User: The target is an Activator of Hsp90 ATPase homologue 1/2-like C-terminal domain-containing protein from Actinomycetes.

Target sequence: MDTLDITRTIDINAPIQRVWDALTKAELIAQWFGDEAELEAIPGGTGFFGWNAHGKFRVVVESADAPHTLVYRWAHREADADPTPENSTVVRFELTEIEGGTRLDLCEKGFENLADPQTAQAENTGGWAAELDDLVAYLQVSM

Starting minibinder: SPELDYRVYRRGREWVFRAYYPEGGRRVLIARMTAPDTVPLKAAARLFRKNARRAAREYLAAQ

Folding the sequences together gives this model.
């Protein structure tokens, strides 16, 4: 049986707090993930991730245990809409300190509830590949 | 979106990015960034363009 869940593990040459800030502070999220962001990184907190060409996609935080665990529901299938199982998935980030940096584990679940699950899963798989490269670049460059 | 003059070159084990805003007969350094050569160049370039455009907007708003 195949699962539609996305899982990714990357090792990042940055301290765990820097990685955590890049995932949770809106002004830092906007530097690697989309064009603008708002996020209240506490349980029940809300926000959005915005792409100028596609709109703003609402987010509801399910848990945030700094600097280790961030879980949110993300309505990426429908701009400006409250999250529902039919327009959203749940994204989990787990951060672990390792020698020389931080291990980031990404898990995204709930694609089976979407109108076109395989297409949405494939799009987000490709999207995360590019966005995680951008996160790593953001954390390793000097301005 | 302001039109910027972008430069990238290699210096040792780093990529160096610079962006300039043309202003009269001069150009103003708006942004610079270095990235280790182990960072994918496409990702570094994408990041730099985003930051340079932001910096240019801030510069112009302060004029």
């Amino acid at each position: 049986m195949d699962t539609l869940d996305i899982t990714r593990t990357i090792d990042i040459n940055a301290p765990i707090q820097r990685v955590w800030d890049a995932l949770t502070k809106a002004e830092l999220i906007a530097q690697w993930f989309g064009d603008e962001a708002e996020l209240e990184a506490i349980p029940g907190g809300t926000g959005f991730f915005g792409w100028n060409a596609h709109g703003k996609f609402r987010v509801v935080v399910e848990s945030a245990d700094a600097p280790h665990t961030l879980v949110y529901r993300w309505a990426h299938r429908e701009a400006d809409a409250d999250p529902t199982p039919e327009n959203s998935t749940v994204v989990r980030f787990e951060l672990t300190e390792i020698e020389g940096g931080t291990r980031l584990d990404l898990c995204e679940k709930g694609f089976e509830n979407l109108a076109d699950p395989q297409t949405a899963q494939a799009e987000n798989t490709g999207g995360w590949a590019a966005e995680l490269d951008d996160l790593v670049a953001y954390l390793q460059v000097s301005m | 979106s302001p039109e910027l003059d972008y430069r990238v070159y290699r210096r040792g084990r780093e990529w160096v990015f610079r962006a300039y805003y043309p202003e009269g007969g001069r150009r103003v350094l708006i942004a610079r960034m270095t990235a280790p050569d182990t960072v994918p160049l496409k990702a570094a370039a994408r990041l730099f363009r985003k930051n340079a455009r932001r910096a240019a907007r801030e510069y112009l708003a302060a004029q």

All structures and binding outcomes here are computed predictions, not measurements.

The first mutant is K50Y. Lys50, in the binder's helix, hydrogen-bonds to the backbone of the target's Ala30 and Gly34. Does K50Y undermine what the starting design does well?

Advisor: Yes, predicted binding is far worse, so the starting design stays. The mutant has no reliable placement on the target. A rigid aromatic ring probably cannot replace a flexible chain that delivers an amine to backbone carbonyls.

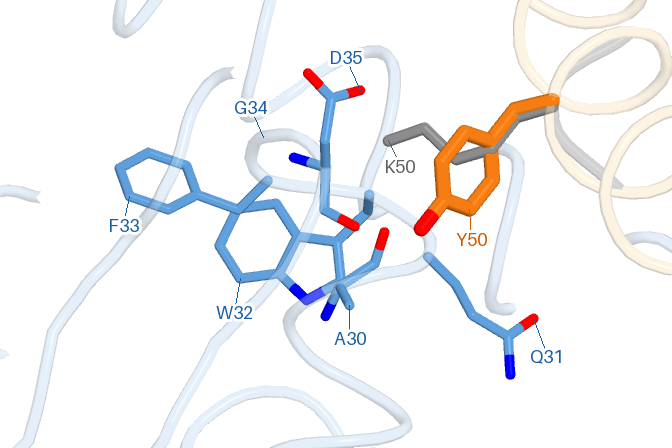
K50Y, laid onto the earlier design's pose near target residues Ala30 to Asp35, with the old side chain gray, the new one orange and the target's residues blue. In every panel, a dashed line is a polar contact in that particular model; the text counts only contacts that most of the models share.

User: R32I and A35V come together in the binder's third strand. Arg32 grazes the target's Ser142 and Met143, and Ala35 grazes its Val141. Would the pair hurt the binder's grip?

Advisor: Yes, it is predicted to weaken binding, and it is dropped. No dependable pose emerges, and this mutant cannot show which mutation is responsible.

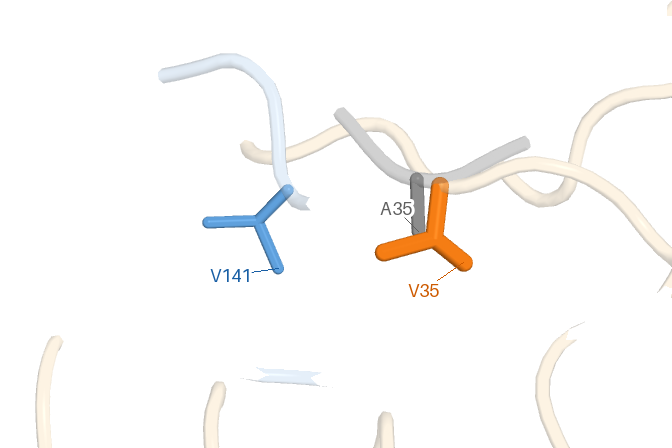
A35V beside the target's Val141.

User: Ala31, in the same binder strand, has no steady target contact. Is A31M a gain or a loss?

Advisor: A predicted gain, making this the best design so far. Met31 brushes the target's Met143. In the binder's helix, Lys50 gains a hydrogen bond to the target's Gln31 backbone, Asn51 packs against that glutamine, and Arg54 bonds to the target's Ala30 backbone. The longer side chain may fill space at the interface's edge and help the helix settle.

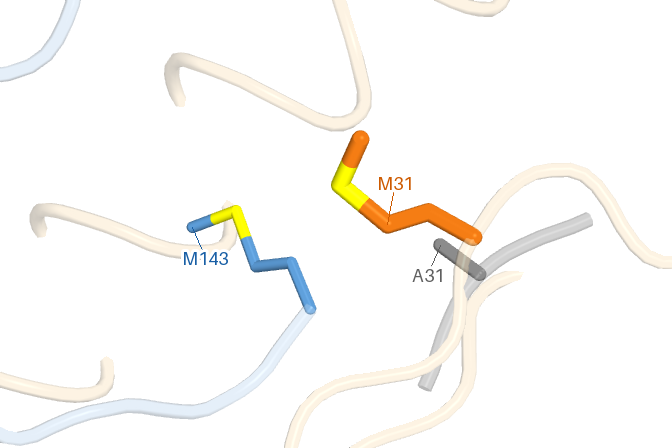
A31M beside the target's Met143.

User: The next mutant adds I30M in the binder's third strand and R49F in its helix. Neither old residue steadily touches the target. Is it a poorer binder than the best design so far?

Advisor: No, it is predicted to be a better one, and both mutations carry forward. Neither new residue makes steady contact either, so the interface offers no explanation, and neither can be credited alone.

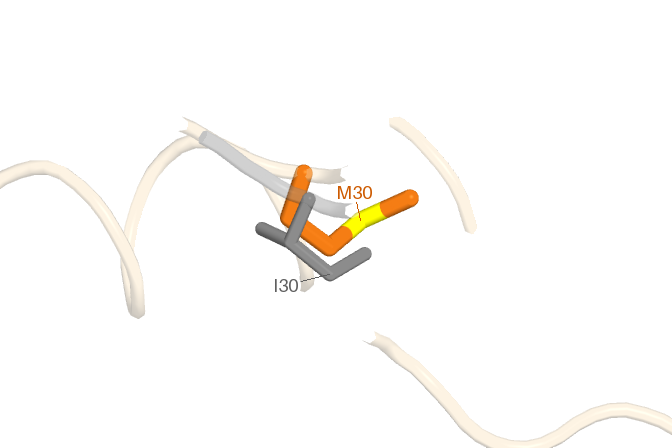
I30M, with no target residue close enough to draw.

User: Arg46, in the binder's helix, forms a salt bridge with the target's Asp134. Is R46M predicted to improve on the best design so far?

Advisor: No, it is a large predicted step backward and is discarded. The mutant finds no convincing pose. Methionine is long but uncharged, which suggests that reach alone is not enough opposite this aspartate.

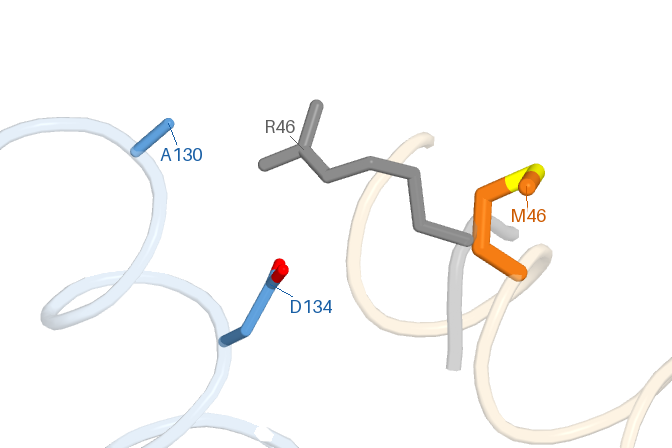
R46M near the target's Ala130 and Asp134.

User: Binder Pro36, in the third strand, lightly touches the target's Gln140. Binder Arg54 packs against the target's Ala30 and hydrogen-bonds to its backbone and that of Asp35. Is my colleague right that P36Q with R54N binds more poorly?

Advisor: Yes, by a wide margin in the predictions, so neither is kept. Both new residues lack steady target contact, and binder Val39 leaves the target's Gln140. Asparagine is probably too short to reach where arginine did, though P36Q may share the blame.

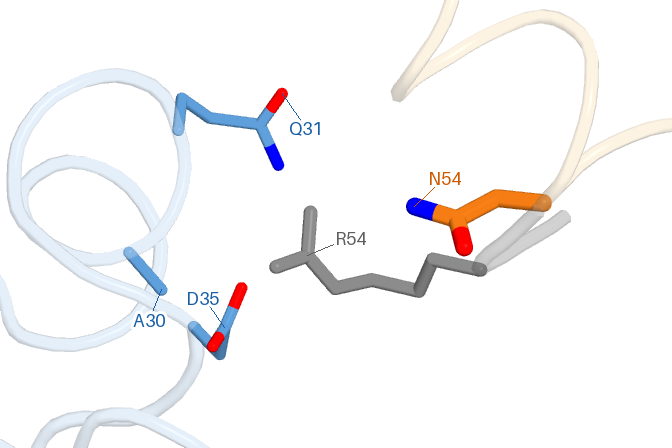
R54N near the target's Ala30, Gln31 and Asp35.

User: Now P36D comes with K50R. Binder Pro36 skims the target's Gln140, while binder Lys50 packs against the target's Gln31 and bonds to the backbone of Ala30, Gln31 and Gly34. Does this undermine the best design so far?

Advisor: Yes, predicted binding is worse, and the pair is set aside. Binder Asp36 has no steady contact, and Arg50 keeps only the bond to the target's Ala30. Binder Pro40 picks up the target's Asp133, but binder Asn51 and Arg54 lose their backbone bonds. Arginine's broad tip may fit poorly where lysine's compact amine sat, although the mutations are not separated.

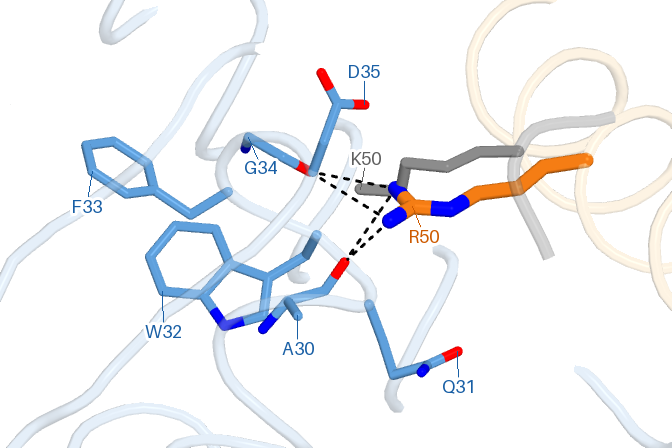
K50R near target residues Ala30 to Asp35.

User: Asn51, in the binder's helix, bonds to the target's Gln31 backbone and packs against its Gln31 and Met143. Would N51D hurt the grip?

Advisor: Yes, it is expected to weaken it greatly and is rejected. Asp51 retains only the Met143 contact. Binder Pro40 gains the target's Asp133, but binder Lys50 lets go of the target's Gln31, and Arg54 loses its bond to the target's Ala30. Aspartate has asparagine's shape but cannot donate a hydrogen bond, and its charge probably sits badly near backbone carbonyls.

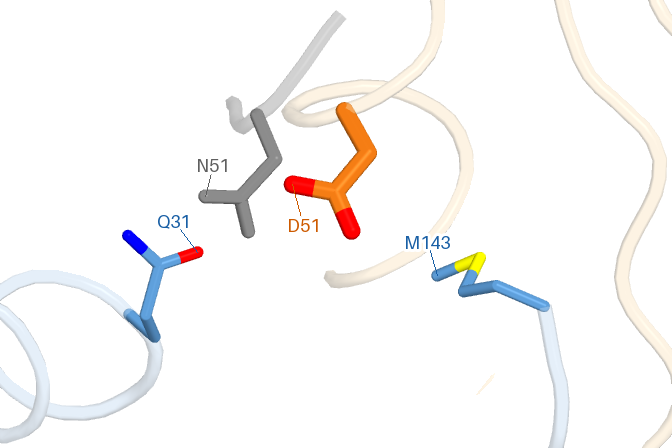
N51D beside the target's Gln31 and Met143.

User: What about A35V alone, where the binder's alanine just reaches the target's Val141? Gain or loss?

Advisor: A large predicted loss, so alanine stays. Val35 does pack against Val141, but binder Lys50 and Asn51 lose their bonds to the target's Gln31, and Arg54 its bond to the target's Asp35. The extra bulk may shift the binder, buying a local contact at the expense of more distant ones.

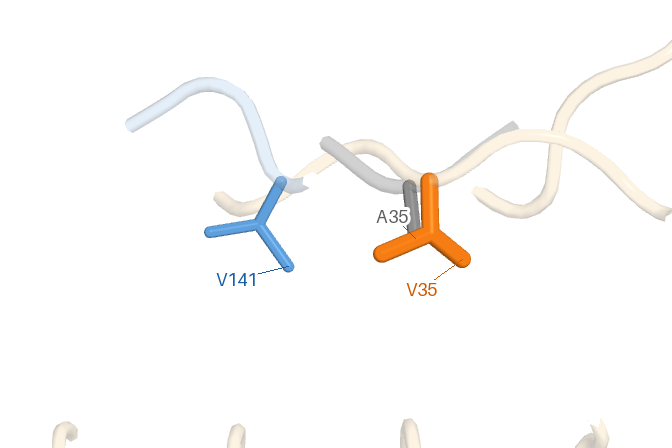
A35V next to the target's Val141.

User: A35P and R54G alter that same binder alanine and the arginine that holds the target's Ala30 and Asp35. Is this mutant a poorer binder?

Advisor: Yes, far poorer as modelled, and it is not kept. Its position on the target is uncertain. Proline can disrupt a strand, while glycine removes the arginine's bonds and can loosen a helix, so either could be responsible.

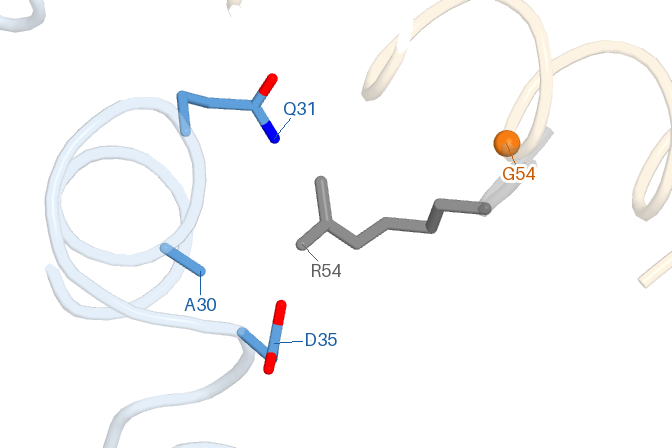
R54G near the target's Ala30, Gln31 and Asp35.

User: R46N replaces the binder's salt-bridge partner for the target's Asp134. Is it a predicted improvement?

Advisor: No, a predicted step backward, so Arg46 remains. Asn46 only grazes Asp134. A short, neutral amide seems a weak substitute for a long, positive side chain.

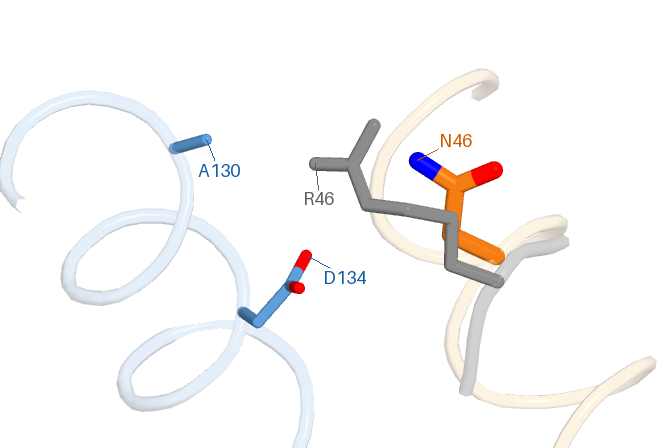
R46N near the target's Ala130 and Asp134.

User: Leu47, in the binder's helix, packs against the target's Trp32, Ala137, Tyr138, Val141 and Met143. My colleague thinks L47F binds more poorly. Is that true?

Advisor: Yes, the prediction is much poorer binding, and it is dropped. Phe47 keeps Tyr138, Val141 and Met143 but loses Trp32 and Ala137, while binder Lys50 and Asn51 lose their bonds to the target's Gln31. The ring is probably too bulky for this hydrophobic hollow.

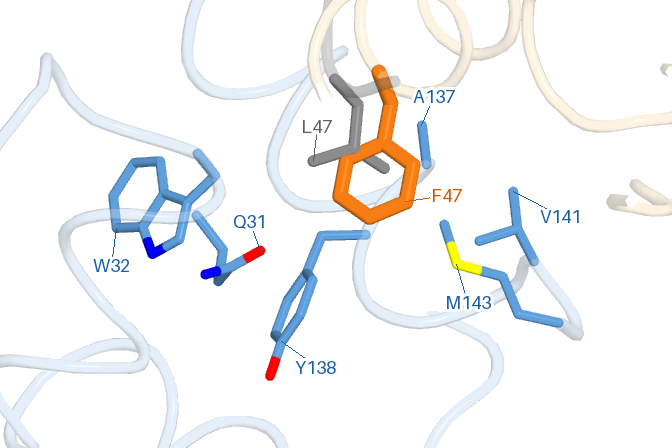
L47F among the target's Trp32, Ala137, Tyr138, Val141 and Met143.

User: Does L47I, replacing the same leucine in that hollow, undermine the best design so far?

Advisor: No, it builds on it in the predictions and becomes the best design so far. Ile47 packs against the target's Trp32, Asp134 and Tyr138. Binder Lys50 trades its bond to the target's Gln31 backbone for one to Trp32, and binder Ala43 eases off the target's Asp133. Isoleucine is leucine's size but branches nearer the backbone, so shape seems to matter more than the number of neighbours touched.

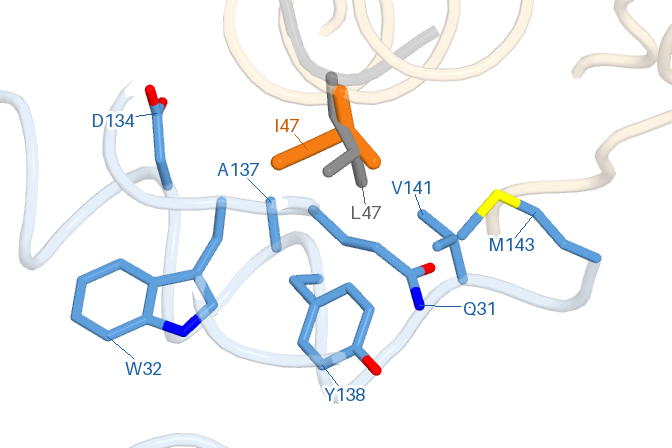
L47I among the target's Trp32, Asp134, Ala137, Tyr138, Val141 and Met143.

User: Arg10, in the binder's first strand, makes no steady target contact. Would R10K hurt the grip?

Advisor: No, predicted binding holds about steady, and the best design so far is unchanged. Lys10 preserves the charge and likewise stays clear of the target.

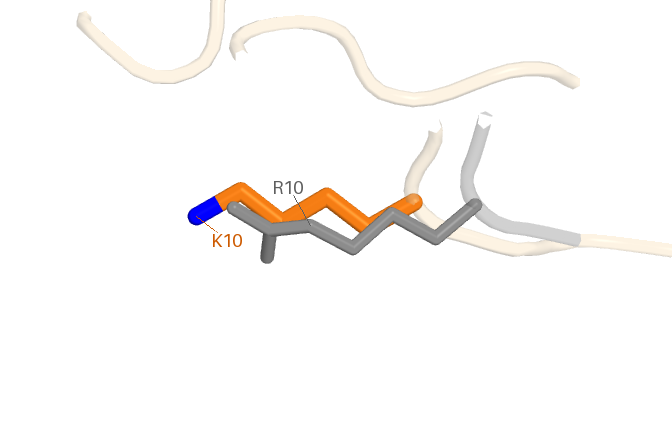
R10K, with no target residue near enough to show.

User: Ala43, in the binder's helix, lightly touches the target's Asp133, Asp134 and Ala137. Is A43V a gain or a loss?

Advisor: A large predicted loss, so it is not adopted. Val43 still skims Asp134 and Ala137. Binder Pro36, Lys50 and Asn51 gain contacts, but binder Val39, Arg46 and Ile47 lose their packing against the target's Ala137, Asp134 and Trp32, respectively. Valine may wedge the facing helices apart, and it also favors helices less than alanine does.

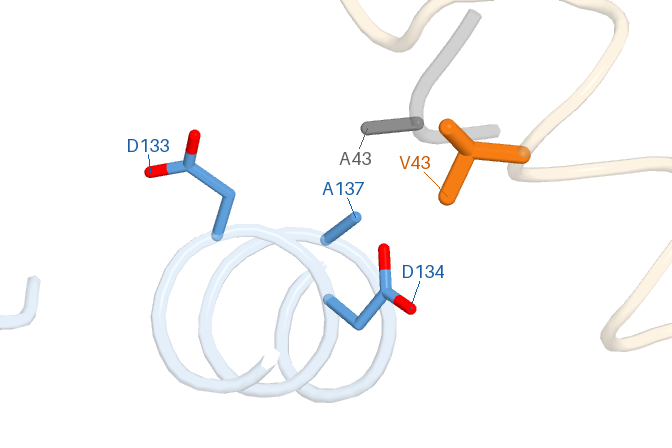
A43V facing the target's Asp133, Asp134 and Ala137.

User: Ser1, at the binder's N-terminus, has no steady contact with the target. Is S1D a poorer binder?

Advisor: No, it is predicted to be about equivalent, and Ser1 stays. Asp1 makes no steady contact either, which probably explains why its charge matters little.

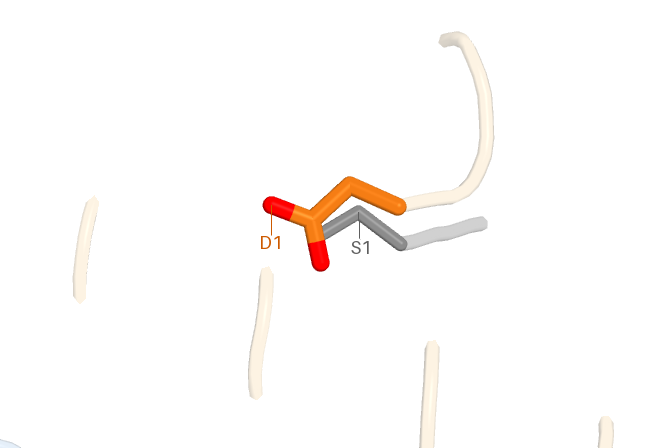
S1D, with no target residue within drawing range.

User: R11E comes with I47L. Binder Arg11, in the first strand, has no steady contact, and binder Ile47 packs against the target's Trp32, Asp134 and Tyr138. Is this a predicted improvement?

Advisor: No, it is a predicted step backward, and neither carries forward. Glu11 stays off the target, and Leu47 resumes its earlier contacts. Binder Lys50 swaps its bond to the target's Trp32 for bonds to Ala30 and Gln31, and binder Arg46 loses its packing against the target's Asp134. This fits the earlier preference for isoleucine, though the charge reversal may contribute.

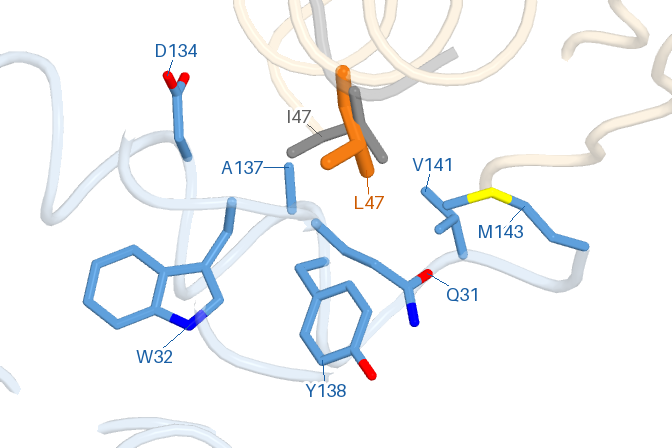
I47L among the target's Trp32, Asp134, Ala137, Tyr138, Val141 and Met143.

User: R54W replaces the binder arginine that bonds to the backbone of the target's Ala30 and Asp35. Is my colleague right to expect poorer binding?

Advisor: Yes, predicted binding is weaker, so Arg54 is retained. Trp54 finds no steady contact. Binder Ile47 and Lys50 both lose the target's Trp32, gaining its Ala137 and Ala30, respectively. Bulk apparently cannot replace a long, flexible hydrogen-bond donor.

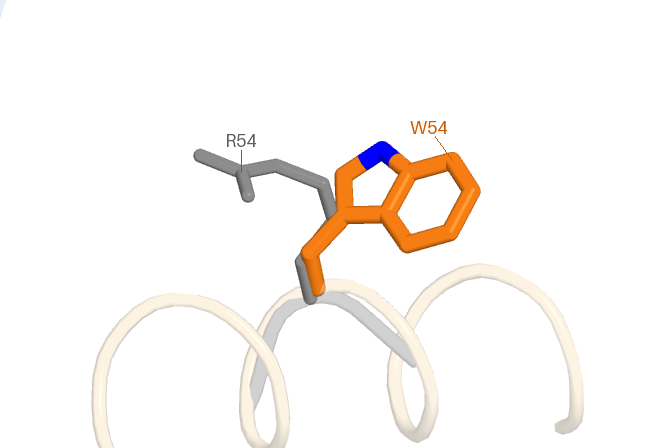
R54W, with the old binder laid onto the new pose and no target residue close enough to draw.

User: Binder Arg46 packs against the target's Asp134 as well as forming the salt bridge. Does R46H undermine the best design so far?

Advisor: Yes, severely in the predictions, and it is discarded. His46 packs against Asp134 and hydrogen-bonds to it, but the salt bridge is gone, and binder Asn51 loses its bond to the target's Gln31. Histidine is shorter and mostly neutral, so, as with methionine and asparagine, the missing charge is a likely cause.

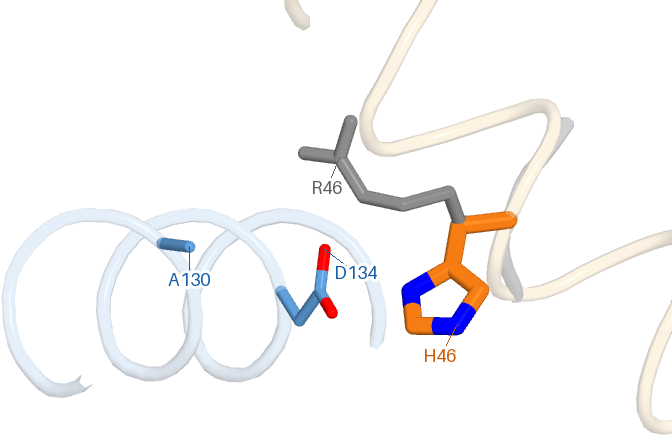
R46H near the target's Ala130 and Asp134.

User: Which design is best overall, and what does this target want from a binder?

Advisor: The best carries I30M, A31M, L47I and R49F. It is predicted to bind far better than the starting design, with a confidently modelled interface.

Final sequence: SPELDYRVYRRGREWVFRAYYPEGGRRVLMMRMTAPDTVPLKAAARIFFKNARRAAREYLAAQ

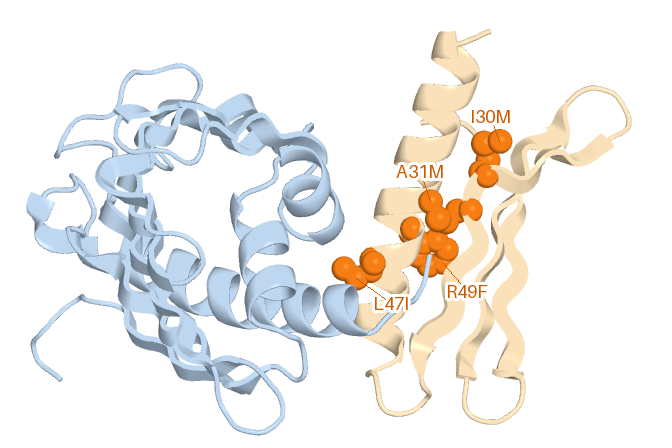
The final complex, with the target pale blue, the binder pale orange and side chains that differ from the start as orange spheres.

The predictions favor a binder helix with Arg46 pairing with the target's Asp134, and a medium-sized hydrophobic residue at 47, isoleucine being the best tried, against the target's Trp32 and Tyr138. Further along, they favor hydrogen-bond donors of the right reach, Lys50, Asn51 and Arg54, facing the target's backbone from Ala30 to Asp35.

The binder's third strand holds the target's tail in the model. Binder Met31 and Met33 lie against the target's Met143, Met33 also meets its Val141, and binder Thr34 pairs backbone to backbone with its Ser142. Binder Val39 covers the target's Ala137 and Gln140. Of these binder positions, only 31 is varied, and methionine is favored over alanine. Met30 and Phe49 help as a pair, for reasons the contacts do not reveal.

The predictions favor keeping alanine at binder positions 35 and 43, and avoiding neutral residues at 46, a negative charge at 51, and the aromatic rings tried at 47, 50 and 54.